The starting design is a 125-residue nanobody that sits with all three CDR loops against a bacterial DUF4258 domain-containing protein, on a patch made mostly of loops and strands. Every structure and binding outcome here is computed, and none has been measured.

Target: MHSHRFDRPIRITAHARNRMIERGIDEILLQDLIETGEVRHKDDRRLWIAKCYPQRNDNLVCAAAALESALVIKTLMHHFSWEKKP

Starting nanobody: EVQLVESGGGLVEAGGSLRLSCVASGLTFDTYIMAWFRQVPGQEREFVSHIKPRSRKTYYADSVKGRFTISRDNAKNAMYLQMNELKPDDTAVYYCAAAYLGRLDLDSPSAYDFWGQGTQVTVSS

Residues are numbered sequentially along each chain, without an antibody numbering scheme. In CDR1, Thr28 and Tyr32 hydrogen-bond to the target's Asp44. CDR2 gathers around target Asp7, which rests against Lys52 and hydrogen-bonds with Ser55 and the backbone of Arg54. In CDR3, Tyr100 leans on target His41, Leu101 nestles against target Phe6 and Leu67, and the Gly102 backbone bonds to target Arg5.

Each mutant is built on, and compared with, the best design so far, called the baseline. All swaps are in the nanobody.

R54I+D105N is predicted to leave binding about the same. In CDR2, isoleucine keeps the backbone hydrogen bond to target Asp7 but gives up arginine's contact with target Arg8. That contact puts like charges together, so lost packing and relieved repulsion may cancel. Position 105 in CDR3 has no steady partner either way, and neither swap is kept.

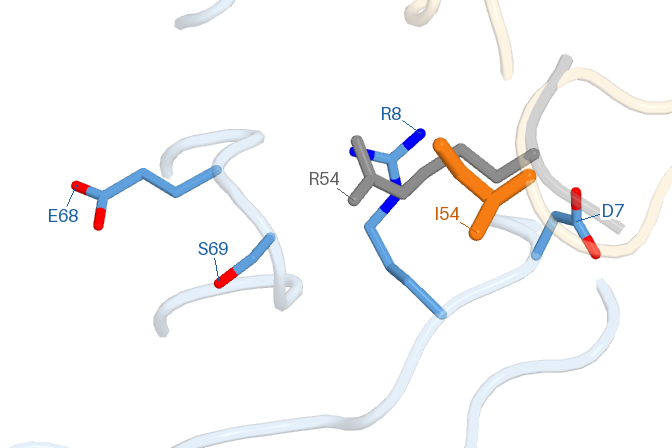
R54I, with the old side chain in gray, the new one in orange, and target Asp7, Arg8, Glu68 and Ser69 in blue. Here and below, any dashes link polar atoms that lie close in one sampled model; the text goes by what most predictions agree on, which may be fewer bonds.

P53G+Y100F scores below the baseline. Phenylalanine still lies against target His41, but CDR2 rearranges: Arg54 trades its backbone bond to target Asp7 for a bond to the backbone of target Ser69. Flexible glycine may loosen a loop that proline braces, though the two swaps cannot be separated here.

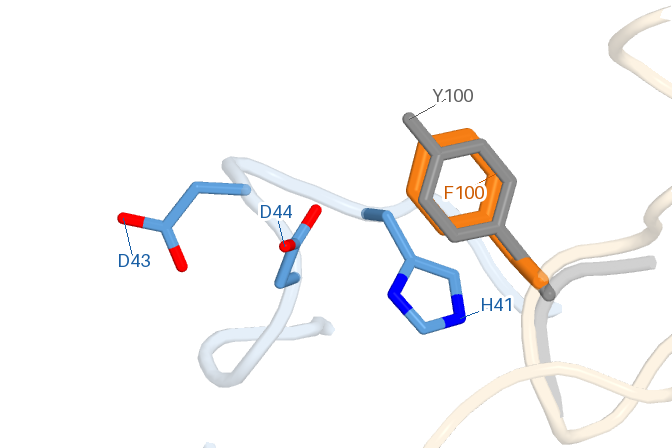
Y100F beside target His41, Asp43 and Asp44.

L101F is predicted to diminish binding sharply. This CDR3 leucine fits against target Phe6 and Leu67 while its backbone bonds to target His41. With phenylalanine, the nanobody can no longer be placed reliably. Both side chains are hydrophobic, which suggests that size and shape matter at this spot.

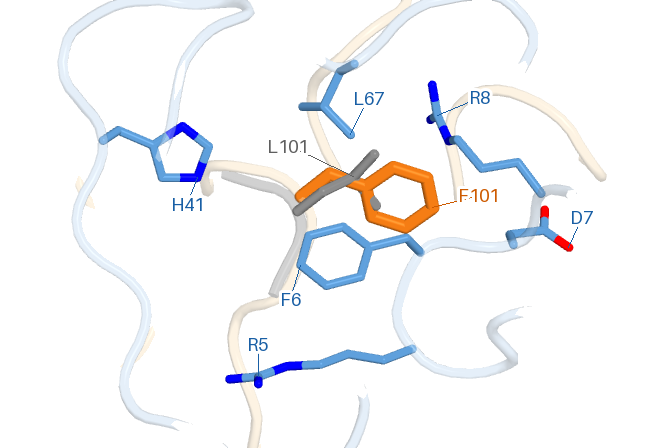
L101F with the surrounding target residues, including Phe6, His41 and Leu67.

S55G, in CDR2, is predicted to be tolerated, and the baseline stands. Serine's hydrogen bonds to target Asp7 disappear, as do the contacts that nanobody Lys52 and Arg54 make with it. Meanwhile, Leu104 in CDR3 settles against target Arg5. That may compensate, but the contacts do not fully explain why so much loss costs so little.

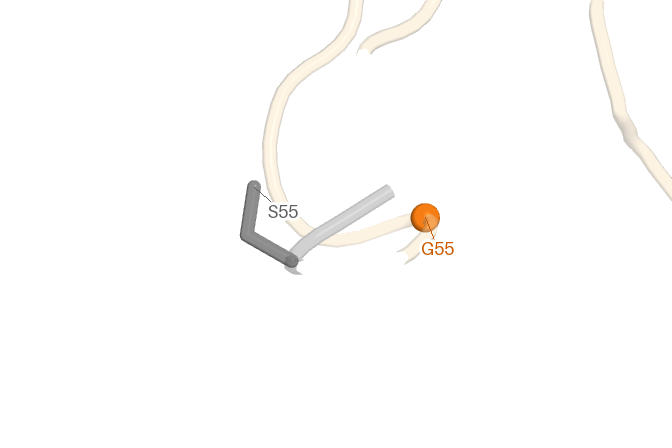
S55G, with the old nanobody laid onto the new pose.

With Y32W+R54K, the modelled interface deteriorates. No dependable pose emerges to replace the one in which Tyr32 bonds to target Asp44 and Arg54 lies along target Arg8. Tryptophan is bulkier than tyrosine and lacks its hydroxyl, making it a plausible cause, although the lysine may contribute.

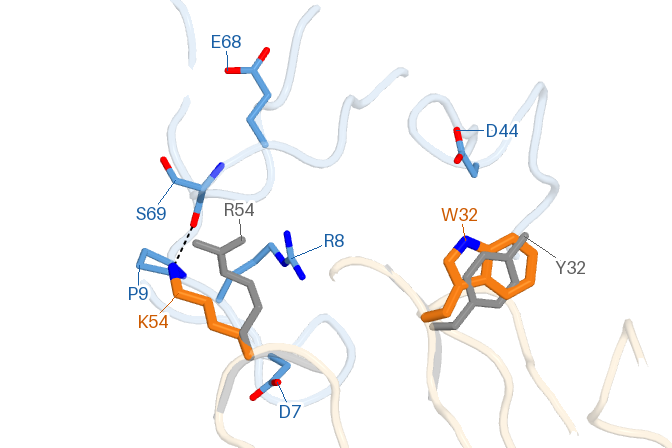
Y32W+R54K near target Asp7, Arg8, Asp44 and Ser69.

L104M scores level with the baseline and is not kept. The CDR3 leucine only grazes target Arg5, and methionine brushes just as lightly past target Arg5, Glu35 and Thr36. A more flexible hydrophobic chain apparently finds little to grip here.

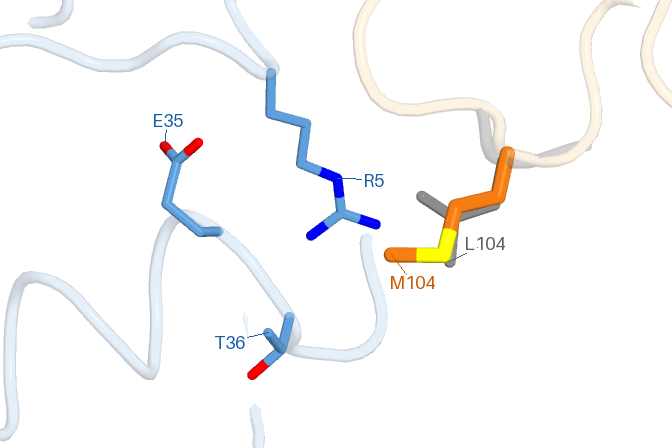
L104M beside target Arg5, Glu35 and Thr36.

P53N is predicted to be damaging. The proline makes only glancing contact with target Asp7 and Arg8, yet with asparagine the nanobody's placement becomes uncertain. Together with the earlier glycine mutant, this suggests that proline's constrained backbone helps shape CDR2.

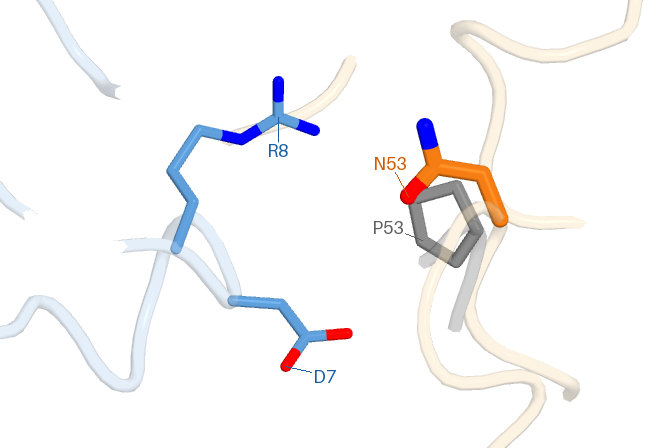
P53N next to target Asp7 and Arg8.

D30K+K52R leaves predicted binding essentially unchanged. In CDR1, Lys30 loses aspartate's faint contact with target Arg8 and Arg45. In CDR2, Arg52 forms a salt bridge with target Asp7, where lysine simply rests against it. However, the backbones of nanobody Arg54 and Ser55 let go of that aspartate, perhaps offsetting the gain. The pair is set aside.

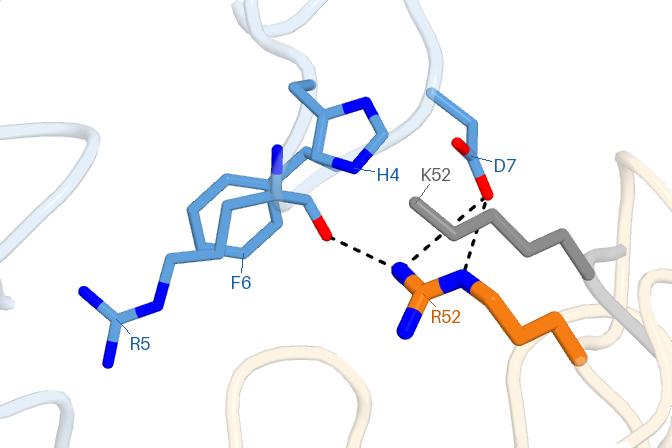
K52R alongside target His4, Arg5, Phe6 and Asp7.

L101W scores far below the baseline. Leucine's fit against target Phe6 and Leu67 gives way to a complex with no convincing arrangement. As with phenylalanine, the likely problem is a broad, rigid ring in a space suited to a smaller branched chain.

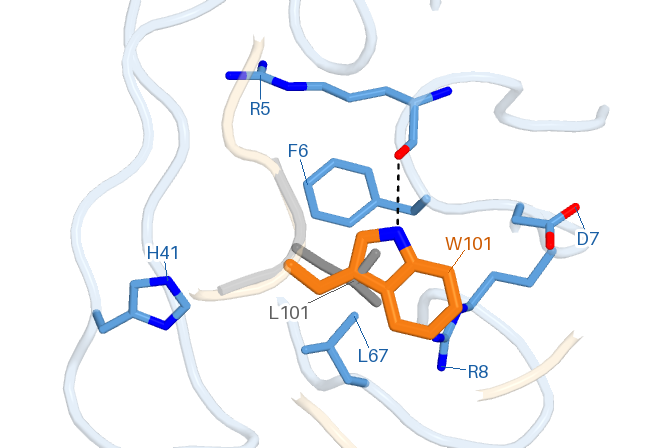
L101W among target residues including Phe6, His41 and Leu67.

T31E+L104Q is predicted to be severely damaging. Both original residues are peripheral, with Thr31 in CDR1 skimming target Asp44 and Leu67, and Leu104 skimming target Arg5. Even so, the mutant has no reliable pose. Glutamate could be repelled by Asp44, but its effect cannot be separated from the glutamine's.

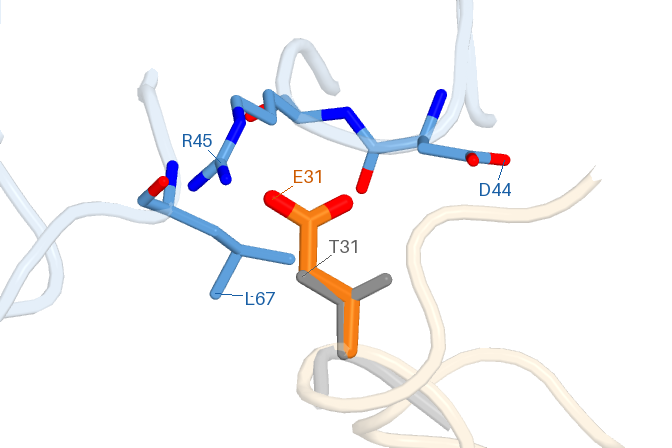
T31E laid onto the earlier design's pose, near target Asp44, Arg45 and Leu67.

With L27Y+T31Y, both in CDR1, the modelled interface holds about even. Tyr27 stays as marginal as the leucine, while Tyr31 reaches farther than threonine and lies against target Arg45 and Leu67. Target Asp44 gains contact with nanobody Tyr100 but loses its hydrogen bonds and packing with Thr28. It looks like an even trade, and the baseline stays.

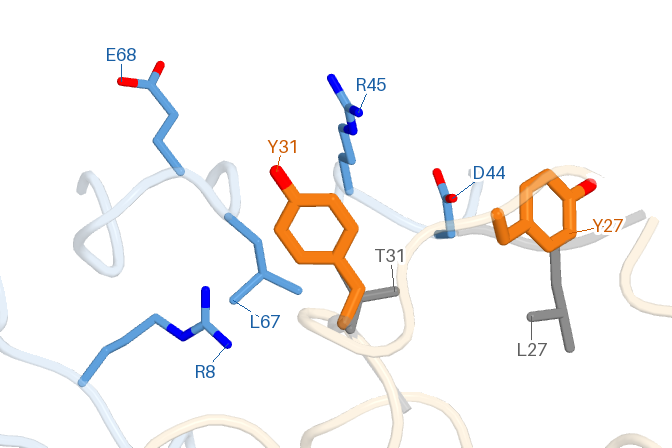
L27Y+T31Y near target Asp44, Arg45 and Leu67.

R54V+L101Y is predicted to diminish binding greatly. The pose becomes too uncertain to tell what remains of the old contacts around target Asp7, Phe6 and Leu67. Valine may play a part, but tyrosine is the stronger suspect, since the other aromatics at 101 do similar harm on their own.

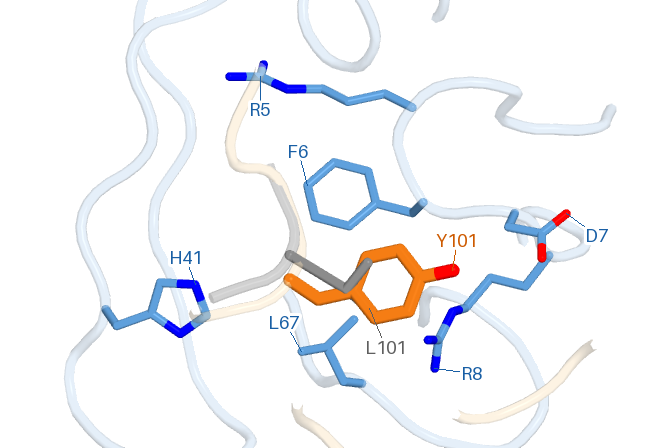
L101Y with target Phe6, His41, Leu67 and their neighbors.

R56K is predicted to be neutral and is not carried forward. This CDR2 arginine has no lasting contact with the target, and lysine keeps the charge while only just reaching target Asp7. Nanobody Lys52 loses its bond to the backbone of target His4, at no apparent cost.

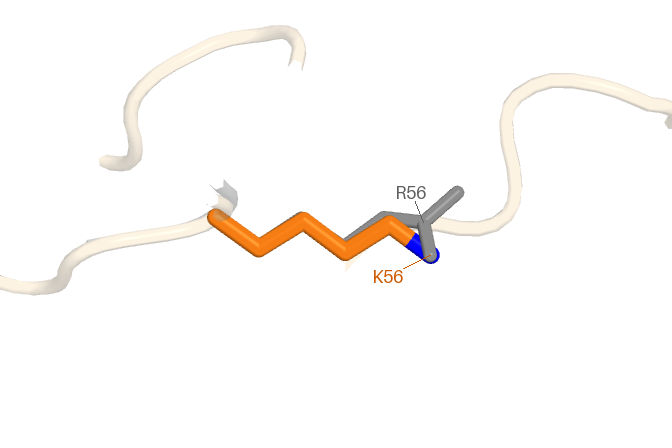
A close view of the R56K swap.

Y100R is predicted to boost binding. Where tyrosine rests on target His41, arginine keeps that contact, extends along target Asp43 and forms a salt bridge with target Asp44. Its long chain seems to do the ring's packing job while delivering a positive charge from CDR3 to an acidic loop. This mutant becomes the baseline.

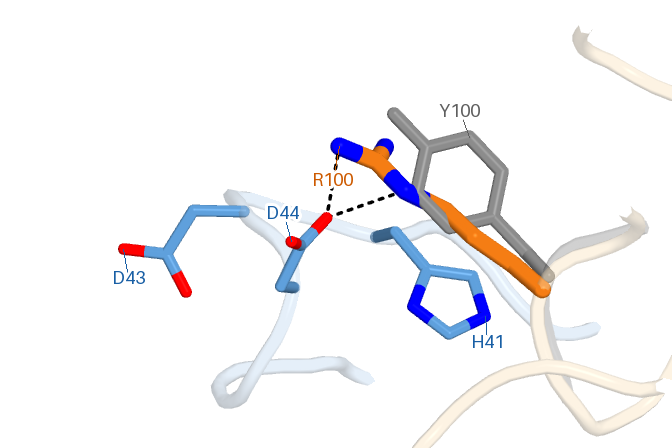
Y100R beside target His41, Asp43 and Asp44.

Under Y32M+R100T, the modelled interface deteriorates badly. Methionine cannot supply tyrosine's hydroxyl bond to target Asp44, threonine cannot supply arginine's salt bridge to it, and no trustworthy pose remains. Weakening the hold on Asp44 from both CDR1 and CDR3 is a likely explanation, though each swap's share is unknown.

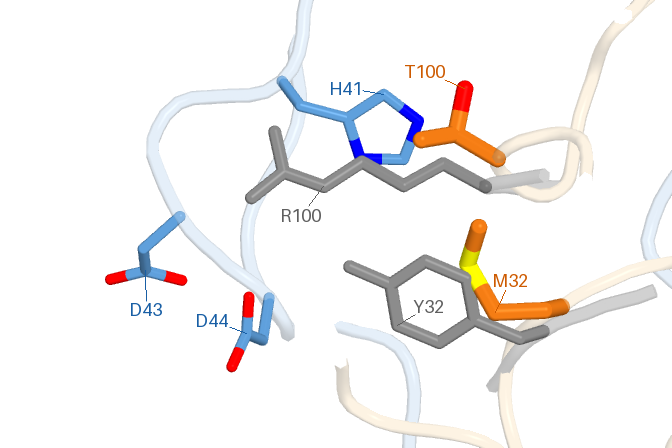
Y32M+R100T around target His41, Asp43 and Asp44.

R54I+L104R scores above the baseline. Ile54 keeps the backbone bond to target Asp7 but sheds arginine's packing against target Asp7, Arg8 and Ser69, along with its bond to the Ser69 backbone. Arg104 puts a positive charge near target Arg5, which leucine only grazes. That would ordinarily be unfavorable, so the contacts do not explain the gain. R54I makes little difference in its earlier pairing, which hints at a role for Arg104, but the background differs and neither swap is tested alone. Both join Arg100 in the new baseline.

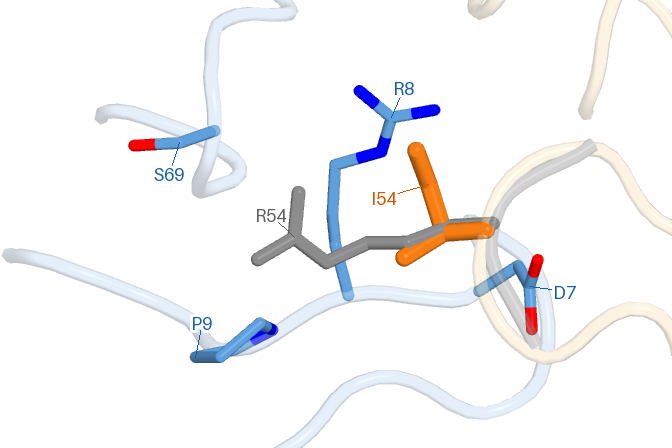
R54I near target Asp7, Arg8, Pro9 and Ser69.

Y32N+L101Q is predicted to be highly damaging. The shorter Asn32 loses tyrosine's hold on target Asp44. Gln101 still lies against target Phe6 and Leu67 and even adds a bond to the Phe6 backbone, but it places a polar amide in greasy surroundings. Elsewhere, nanobody Arg104 picks up target Thr36, while Asp30 and Thr31 in CDR1 lose their bonds to target Arg8 and Asp44. The new contacts apparently cannot make up for a loosened CDR1, a less hydrophobic position 101, or both.

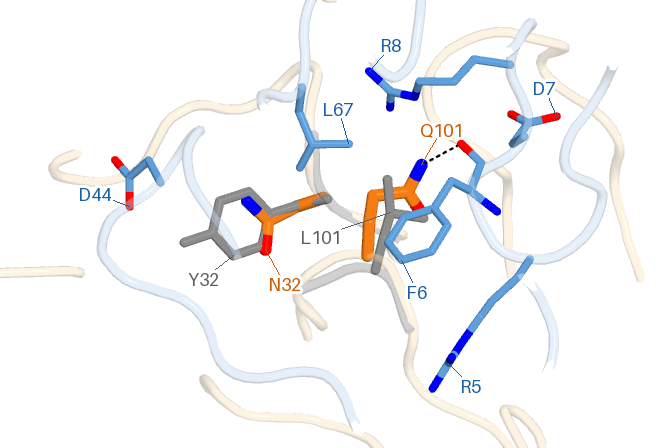
Y32N+L101Q with target residues including Phe6, Asp44 and Leu67.

I54M makes no appreciable difference to predicted binding, so isoleucine stays. Methionine preserves the backbone bond to target Asp7 and adds some packing against it. A hydrophobic chain probably gains little from touching a charged aspartate.

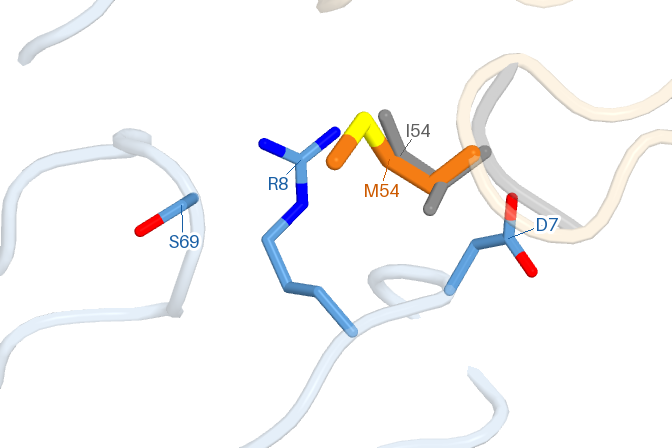
I54M beside target Asp7, Arg8 and Ser69.

The best design overall is R54I+Y100R+L104R. It scores far above the starting nanobody, although its interface is predicted with only moderate confidence.

Final nanobody: EVQLVESGGGLVEAGGSLRLSCVASGLTFDTYIMAWFRQVPGQEREFVSHIKPISRKTYYADSVKGRFTISRDNAKNAMYLQMNELKPDDTAVYYCAAARLGRRDLDSPSAYDFWGQGTQVTVSS

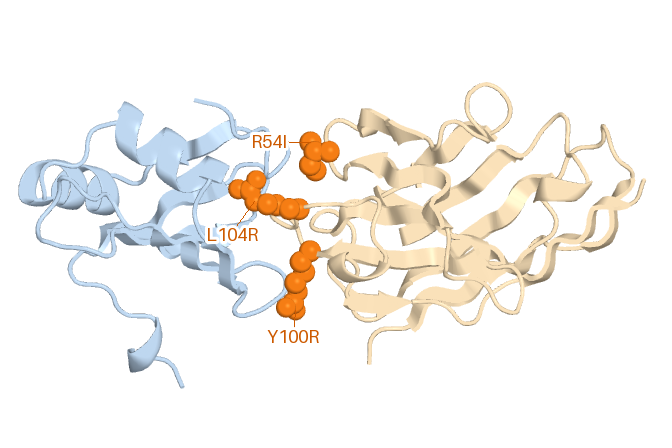
The whole final complex, with the target in pale blue, the nanobody in pale orange and the side chains of R54I+Y100R+L104R as orange spheres.

The predictions favor a binder that covers the target's hydrophobic Phe6 and Leu67 while holding its acidic Asp44 and Asp7. For the hydrophobic patch, they prefer a medium-sized, branched, nonpolar side chain at nanobody position 101, where leucine outperforms every alternative tried. Around Asp44, they favor hydrogen-bond donors from nanobody Thr28 and Tyr32, plus a long, positive side chain at 100. Arginine there is the one gain traceable to a single swap.

Around target Asp7, loop shape seems to count for more than any one hydrogen bond. The predictions favor keeping Pro53, while nanobody positions 52, 54, 55 and 56 each accept some change. Ile54 and Arg104 are predicted to be advantageous together, for reasons that remain unclear.

The swaps to avoid, on this evidence, are aromatics at 101 and replacements for Pro53. Losing Tyr32, putting glutamine at 101 or threonine at 100, and pairing Glu31 with Gln104 also look risky, though those warnings come only from double mutants. Extra contacts alone are a poor guide on this target, since a new salt bridge or packed ring can displace existing hydrogen bonds and leave predicted binding where it started.